Researcher: The target is the small, regulatory subunit of acetolactate synthase from Actinomycetota, and the binder is an 80-residue minibinder.

Target: MSRKPRTVKKSQPNYRTLVVTVDNKFGVLARVSGLFARRGVNIKSLAVAPTDKAEFSRITVDLDIELESVSLDQIIKQLDKLINVVEIRALDPDKSVERELMIVTVKAEASQRDELVDHLDKVGGKVLNIGTESMMLSLVETSSVIDDFESFLSNFGIVELQRTGRVALDSL

Starting binder: GKRIRFFSITLRNGELTVFLIVRTDDGKLVLIPKKAKSKKEVEEFIEELEKEAKEYFGEEELEFAKGVLEFGKSLMSSSS

Computed backbone of the complex, before any changes:
Amino acid sequence: MSRKPRTVKKSQPNYRTLVVTVDNKFGVLARVSGLFARRGVNIKSLAVAPTDKAEFSRITVDLDIELESVSLDQIIKQLDKLINVVEIRALDPDKSVERELMIVTVKAEASQRDELVDHLDKVGGKVLNIGTESMMLSLVETSSVIDDFESFLSNFGIVELQRTGRVALDSL
Amino acid sequence: GKRIRFFSITLRNGELTVFLIVRTDDGKLVLIPKKAKSKKEVEEFIEELEKEAKEYFGEEELEFAKGVLEFGKSLMSSSS
């Protein structure tokens, strides 16, 4: 079974994350959605927070699939034409930092608690609360680590799960 | 003043997960989570926000929050 990465041949980064600075206006998100839909690209998550300048917000868009740089460049050019979009950055995964928060209630019998805590410690998460037959956990990590941890937790039974989606910045 | 500190939507398995953090007048942060399994449930959440607007939001912030939720609704499948 061959496991050769495709990105080695292309020497181009696989883009999953756009950071878009916008005026705080309603209509830009509808136009962004339409653009991605026309190109067959779905948005996995979107996280919005104000910047230090009151009139602007930063949107982190996590794409459901990775884009080739040529297709992404066309998308960026089209987004850049929107009246309320101030700046668009495609974050190179090798030159960026990203994190996501997960808060989860998982089924946990007393005999299972050590196993859960051991795995949680390996990924740097925290126990928030311990119930008779459940535990509440939190984890701030990359989306990939959170995806893997969620898969692990599914073996115990997830009672309730909340995830913020990815936020990201260019690395120093 | 602006009270929204963080607002995210995530589309997972056809469901929209909303994660909203608001700062209260006394400086505390309030988490308002929501999971919507259909476009109708997103519309219901928008109505809930409108009912609670004066407690958490000014008018401009409410309109922005509704815009984010309308965007999330547009990402959901219209079939099923």
């Amino acid at each position: 079974m061959s496991r050769k990465p495709r990105t080695v041949k292309k020497s181009q980064p696989n883009y999953r994350t756009l950071v878009v600075t916008v005026d705080n206006k309603f209509g830009v998100l509808a136009r962004v959605s339409g653009l991605f839909a026309r190109r067959g690209v779905n948005i996995k998550s979107l996280a919005v927070a104000p910047t230090d300048k009151a009139e602007f917000s930063r949107i982190t868009v996590d794409l459901d699939i990775e884009l080739e740089s040529v297709s992404l460049d066309q998308i960026i050019k089209q987004l850049d034409k929107l009246i309320n979009v101030v700046e668009i950055r495609a974050l190179d995964p090798d030159k960026s930092v990203e994190r996501e928060l997960m808060i989860v209630t998982v089924k946990a019998e007393a005999s299972q608690r050590d196993e859960l805590v051991d795995h949680l410690d390996k990924v740097g998460g925290k126990v928030l609360n311990i119930g008779t037959e459940s535990m509440m956990l939190s984890l701030v990590e990359t989306s990939s680590v959170i995806d893997d941890f969620e898969s692990f937790l599914s073996n115990f039974g997830i009672v309730e799960l909340q995830r913020t989606g990815r936020v990201a910045l260019d690395s120093l | 003043g602006k009270r929204i500190r963080f607002f995210s939507i995530t589309l997972r398995n056809g469901e929209l997960t909303v994660f909203l953090i608001v700062r209260t007048d006394d400086g505390k942060l309030v988490l308002i989570p929501k999971k919507a399994k259909s476009k109708k449930e997103v519309e219901e959440f928008i109505e809930e926000l409108e009912k609670e607007a004066k407690e958490y939001f000014g008018e401009e912030e409410l309109e922005f929050a509704k815009g984010v939720l309308e965007f999330g609704k547009s990402l959901m499948s219209s079939s099923s």

What is the site like?

Modeller: The binder's first strand pairs with target strand K44 to V48, its second helix covers target L29, S33 and I43, and its sheet reaches target Q162 and T164. All structures and outcomes here are computed by comparing predicted interfaces, not measured.

Researcher: Each variant mutates the binder's best design so far. Take I to F at position 4, R to Q at 12 and F to I at 19. I4 grazes target P50, R12 forms a salt bridge with target E150, and F19 lies against target L101 and T164. Do they mature affinity?

Modeller: No, predicted affinity erodes sharply, and no reliable pose emerges. Losing the salt bridge may contribute, but the mutations can't be separated.

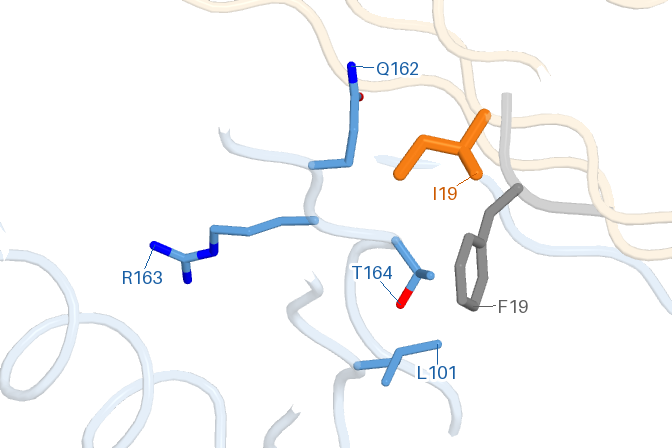
F to I at position 19 near target L101 and T164, with the old side chain gray, the new one orange and target residues blue. Each close-up shows one of several predicted models, with close polar atoms joined by dashes; only those that persist from model to model count as bonds in the text.

Researcher: Would K to L at 34, F to M at 64 and E to R at 70 leave binding unaffected? K34 brushes target Q162, F64 rests on target V48, and E70 has no stable contact.

Modeller: No, predicted binding drops, and the placement becomes uncertain. Flexible methionine may fill the space beside target V48 less well than a ring.

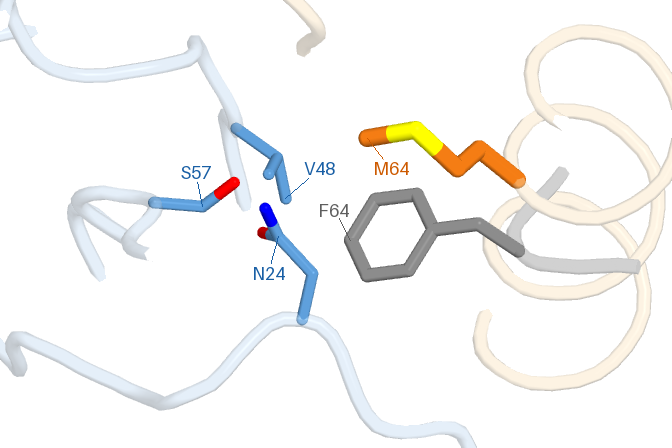
F to M at position 64, overlaid on the earlier pose, near target N24, V48 and S57.

Researcher: Tell me if L to I at 11, K to I at 34 and E to R at 63 compromise binding. L11 pairs with the backbone of target K44, while K34 and E63 skim target Q162 and F26.

Modeller: Yes, modelled binding is compromised, with no dependable pose. Isoleucine can make the same backbone bonds, so the contacts leave this unexplained.

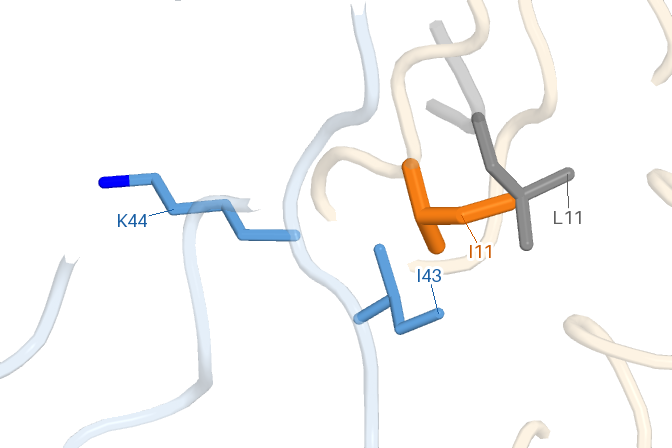
L to I at position 11 beside target I43 and K44.

Researcher: With F to L at 7 and L to M at 75, is the binder less sticky? F7 pairs with the backbone of target V48, and L75 touches target I43.

Modeller: No, it is predicted to be stickier, and both mutations carry forward. Those contacts persist, while binder F64 reaches target S57, binder V68 reaches target V48, and binder T10 bonds to target G165's backbone. Smaller leucine may let the helix settle closer.

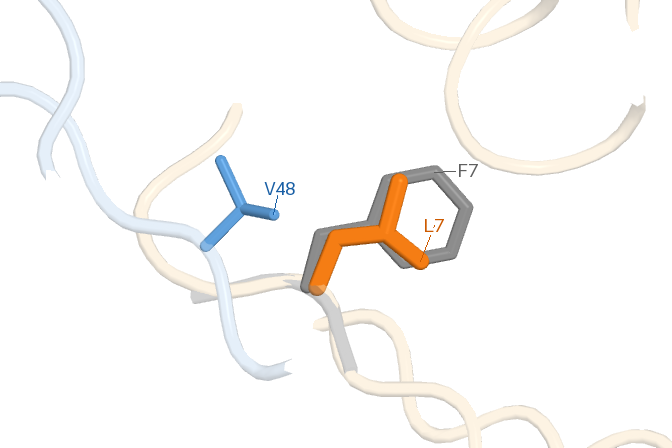
F to L at position 7 beside target V48.

Researcher: Is binding worse or better with L to V at 7, E to V at 63 and V to E at 68? L7 pairs with target V48, E63 grazes target F26, and V68 sits on target L29 and V48.

Modeller: Much worse in the prediction, with no trustworthy pose. Burying glutamate against those hydrophobic residues is a plausible cause.

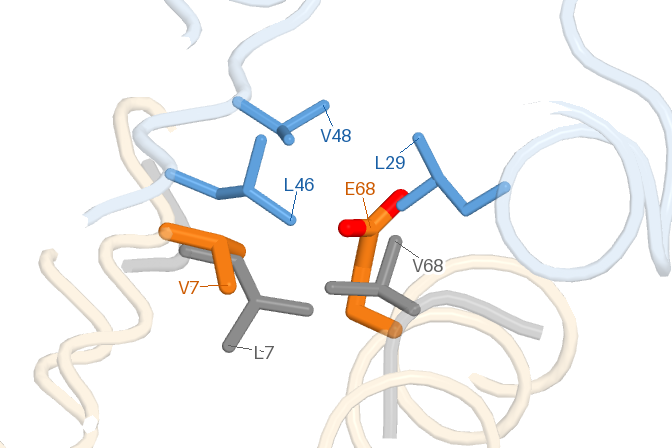
V to E at position 68 and L to V at 7, near target L29, L46 and V48.

Researcher: Are K to G at 2, P to E at 33 and F to E at 71 affinity-maturing? K2 touches target A54, P33 touches target Q162, and F71 nestles among target L29, V32, S33, I43 and L46.

Modeller: No, computed affinity falls steeply, and docking is uncertain. I suspect position 71 most, where a charge replaces a ring in a largely hydrophobic pocket.

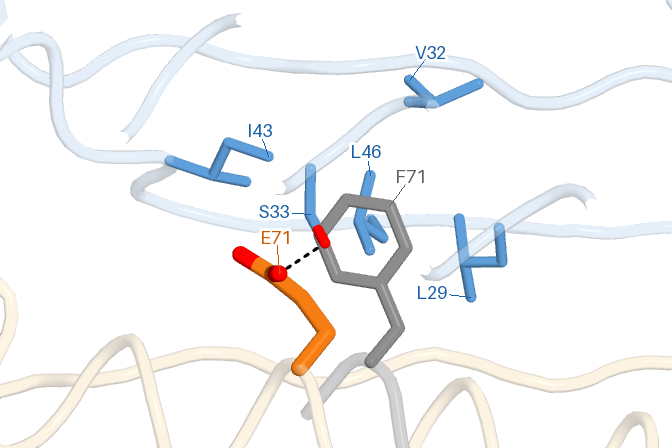
F to E at position 71 among target L29, V32, S33, I43 and L46.

Researcher: Is binding unaffected by P to T at 33 and V to K at 68? The old residues meet target Q162 and the target's L29 and V48, respectively.

Modeller: No, predicted binding drops heavily, leaving no convincing pose. Both charges have now fared badly at 68, suggesting it needs a nonpolar residue, though other mutations accompany each.

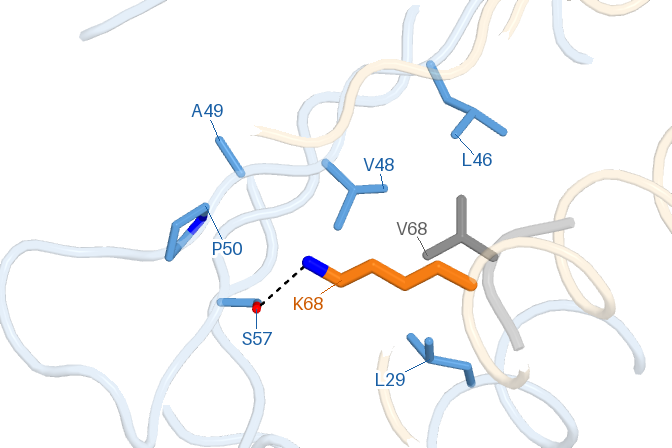
V to K at position 68 near target L29, L46 and V48.

Researcher: Do V to G at 18 and E to T at 60 compromise binding? V18 and E60 only brush target Q162 and K25.

Modeller: Yes, severely in the model. T60 reaches target N24, but binder F71 shifts from target L29 and V32 toward F36, and binder K35 loses its bond to target L161's backbone. Glycine may loosen the binder's second strand.

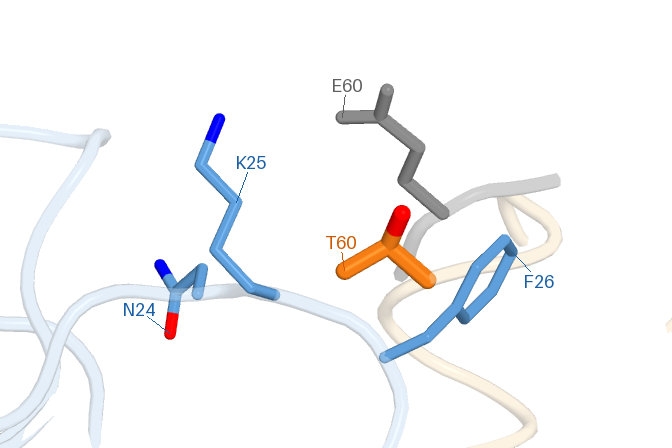
E to T at position 60 near target N24, K25 and F26.

Researcher: Is the binder less sticky with S to G at 8 and P to L at 33? S8 rests on target A47 and T164, hydrogen-bonding to the latter's backbone, and P33 meets target Q162.

Modeller: Yes, it is predicted to be less sticky. L33 still meets target Q162, but G8 hardly reaches its neighbours, and binder K35 again loses its bond. Position 8 probably needs a side chain to fill that space.

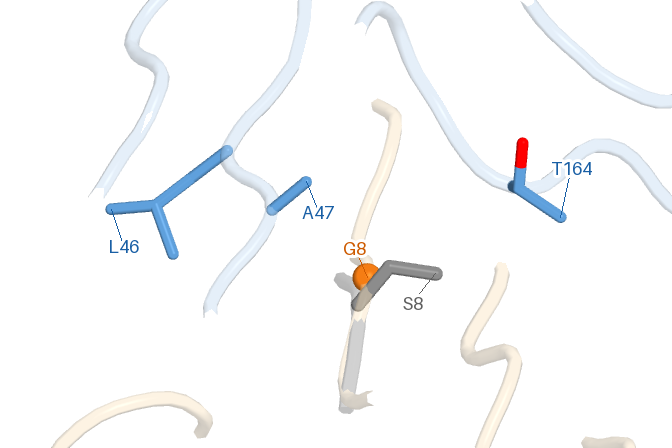
S to G at position 8 near target L46, A47 and T164.

Researcher: Is binding worse or better with F to R at 19 and E to P at 60? F19 covers target L101, Q162 and T164, and E60 skims target K25.

Modeller: Far worse, as modelled, with no settled pose. Arginine may be poorly tolerated in a packed position, and proline may disturb the binder's helix.

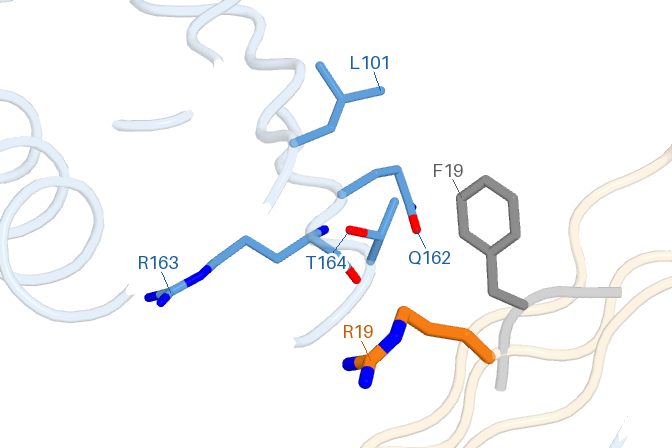
F to R at position 19 near target L101, Q162, R163 and T164.

Researcher: Would T to F at 10, F to I at 19 and S to A at 79 mature affinity? T10 touches target S45 and bonds to target G165's backbone, F19 lies as before, and S79 has no lasting contact.

Modeller: Yes, predicted affinity matures, and all three are kept. F10 spreads across target K44, S45, R163 and G165, I19 retains target T164, and A79 stays free. The ring's broader coverage probably helps. Isoleucine at 19 also appeared in the first variant, so that loss likely depended on its companions.

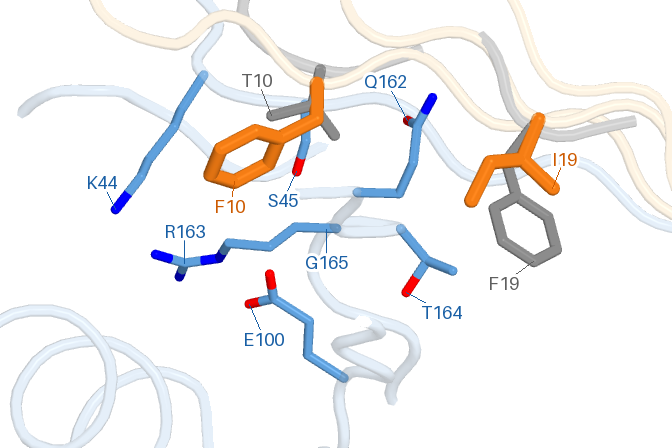
T to F at position 10 and F to I at 19, near target K44, S45, R163, T164 and G165.

Researcher: Would I to L at 9, S to V at 74 and S to N at 78 leave binding unchanged? I9 pairs with target L46, and S74 and S78 hydrogen-bond to target S33 and N42.

Modeller: No, predicted binding rises, and these carry forward. L9 adds side-chain contact with target L46, V74 meets target A37, and N78 bonds to the backbone of target F36 and V41. Its longer amide seems suited to the backbone exposed where that target helix ends.

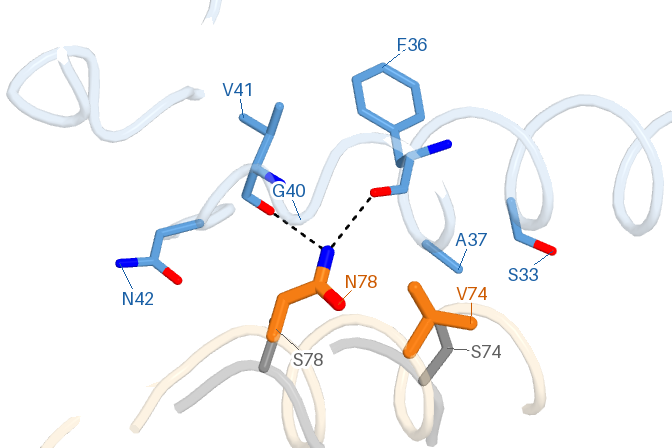
S to N at position 78 and S to V at 74, near target S33, F36, A37 and V41.

Researcher: Tell me if F to L at 6, S to T at 8 and T to D at 17 compromise binding. F6 covers target A47, T164 and V167, S8 still bonds to target T164, and T17 touches target Q162.

Modeller: They don't; they strengthen predicted binding and are retained. L6 makes only light contact, and T8 keeps the packing without the bond. However, D17 bonds to target R163's backbone and binder K34 bonds to target Q162, which may outweigh those losses.

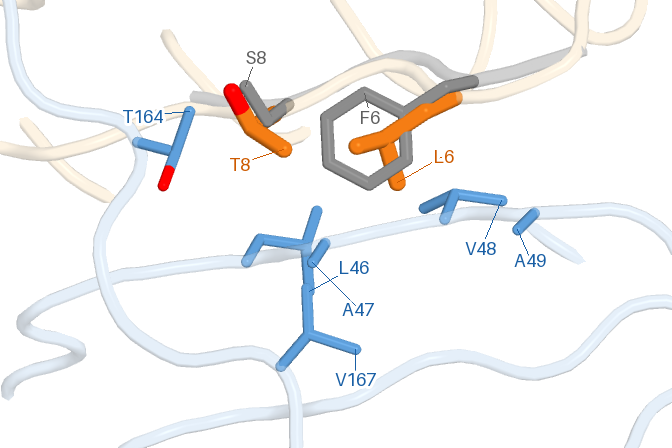
F to L at position 6 and S to T at 8, near target A47, T164 and V167.

Researcher: Is the binder less sticky with K to R at 2, L to K at 6 and F to L at 64? K2 bonds to target A54's backbone, L6 grazes target A47 to A49 and V167, and F64 contacts target L29, V48 and S57.

Modeller: Yes, much less sticky in the prediction. R2 loses the bond, K6 leans on target A49, and L64 no longer reaches target S57. The missing ring may matter, as may a new charge beside nonpolar residues.

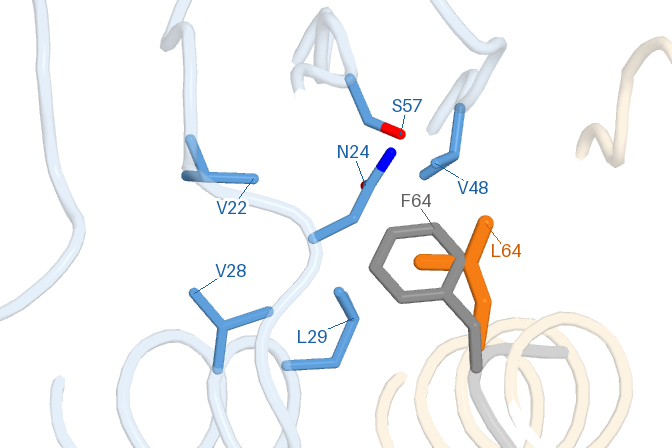
F to L at position 64 near target L29, V48 and S57.

Researcher: Is binding worse or better with K to W at 2, T to S at 8 and E to Q at 70? K2 bonds to target A54, T8 rests on target A47 and T164, and E70 is free.

Modeller: Neither; predicted binding is about the same, so the best design so far stands. S8 packs similarly, while W2 and Q70 make no stable contact. The bond from K2 and threonine's extra methyl both look dispensable.

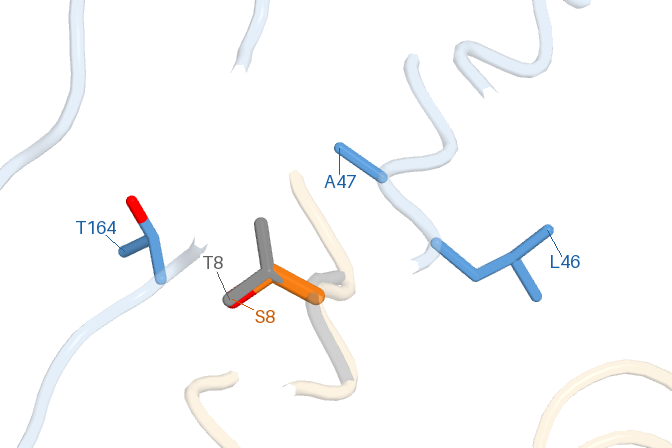
T to S at position 8 near target L46, A47 and T164.

Researcher: Which design is best overall?

Modeller: The one that introduces L6, T8 and D17, with a confidently modelled interface and far better predicted binding than the start: GKRIRLLTLFLRNGELDVILIVRTDDGKLVLIPKKAKSKKEVEEFIEELEKEAKEYFGEEELEFAKGVLEFGKVMMSNAS

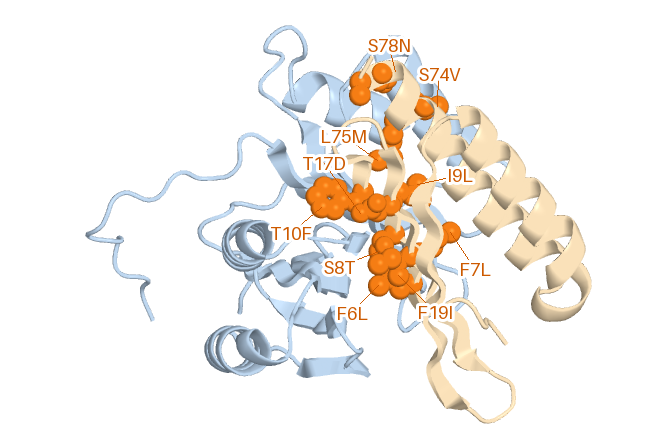
The final complex, with the target pale blue, the binder pale orange and side chains differing from the start as orange spheres.

Researcher: What does this target want from a binder?

Modeller: The predictions favor a strand whose positions 7, 9 and 11 pair with target V48, L46 and K44, with leucine at each, serine or threonine at 8, and a ring at 10. On the helix, they favor F64, V68, F71 and M75 over the target's hydrophobic patch, with V74 and N78 at its edge. They also favor R12 opposite target E150, and D17, nonpolar I19 and P33 near target Q162. They disfavor charges at 19, 68 and 71, glycine at 8 or 18, and losing the ring at 64. Because the mutations come in groups, each preference remains an inference.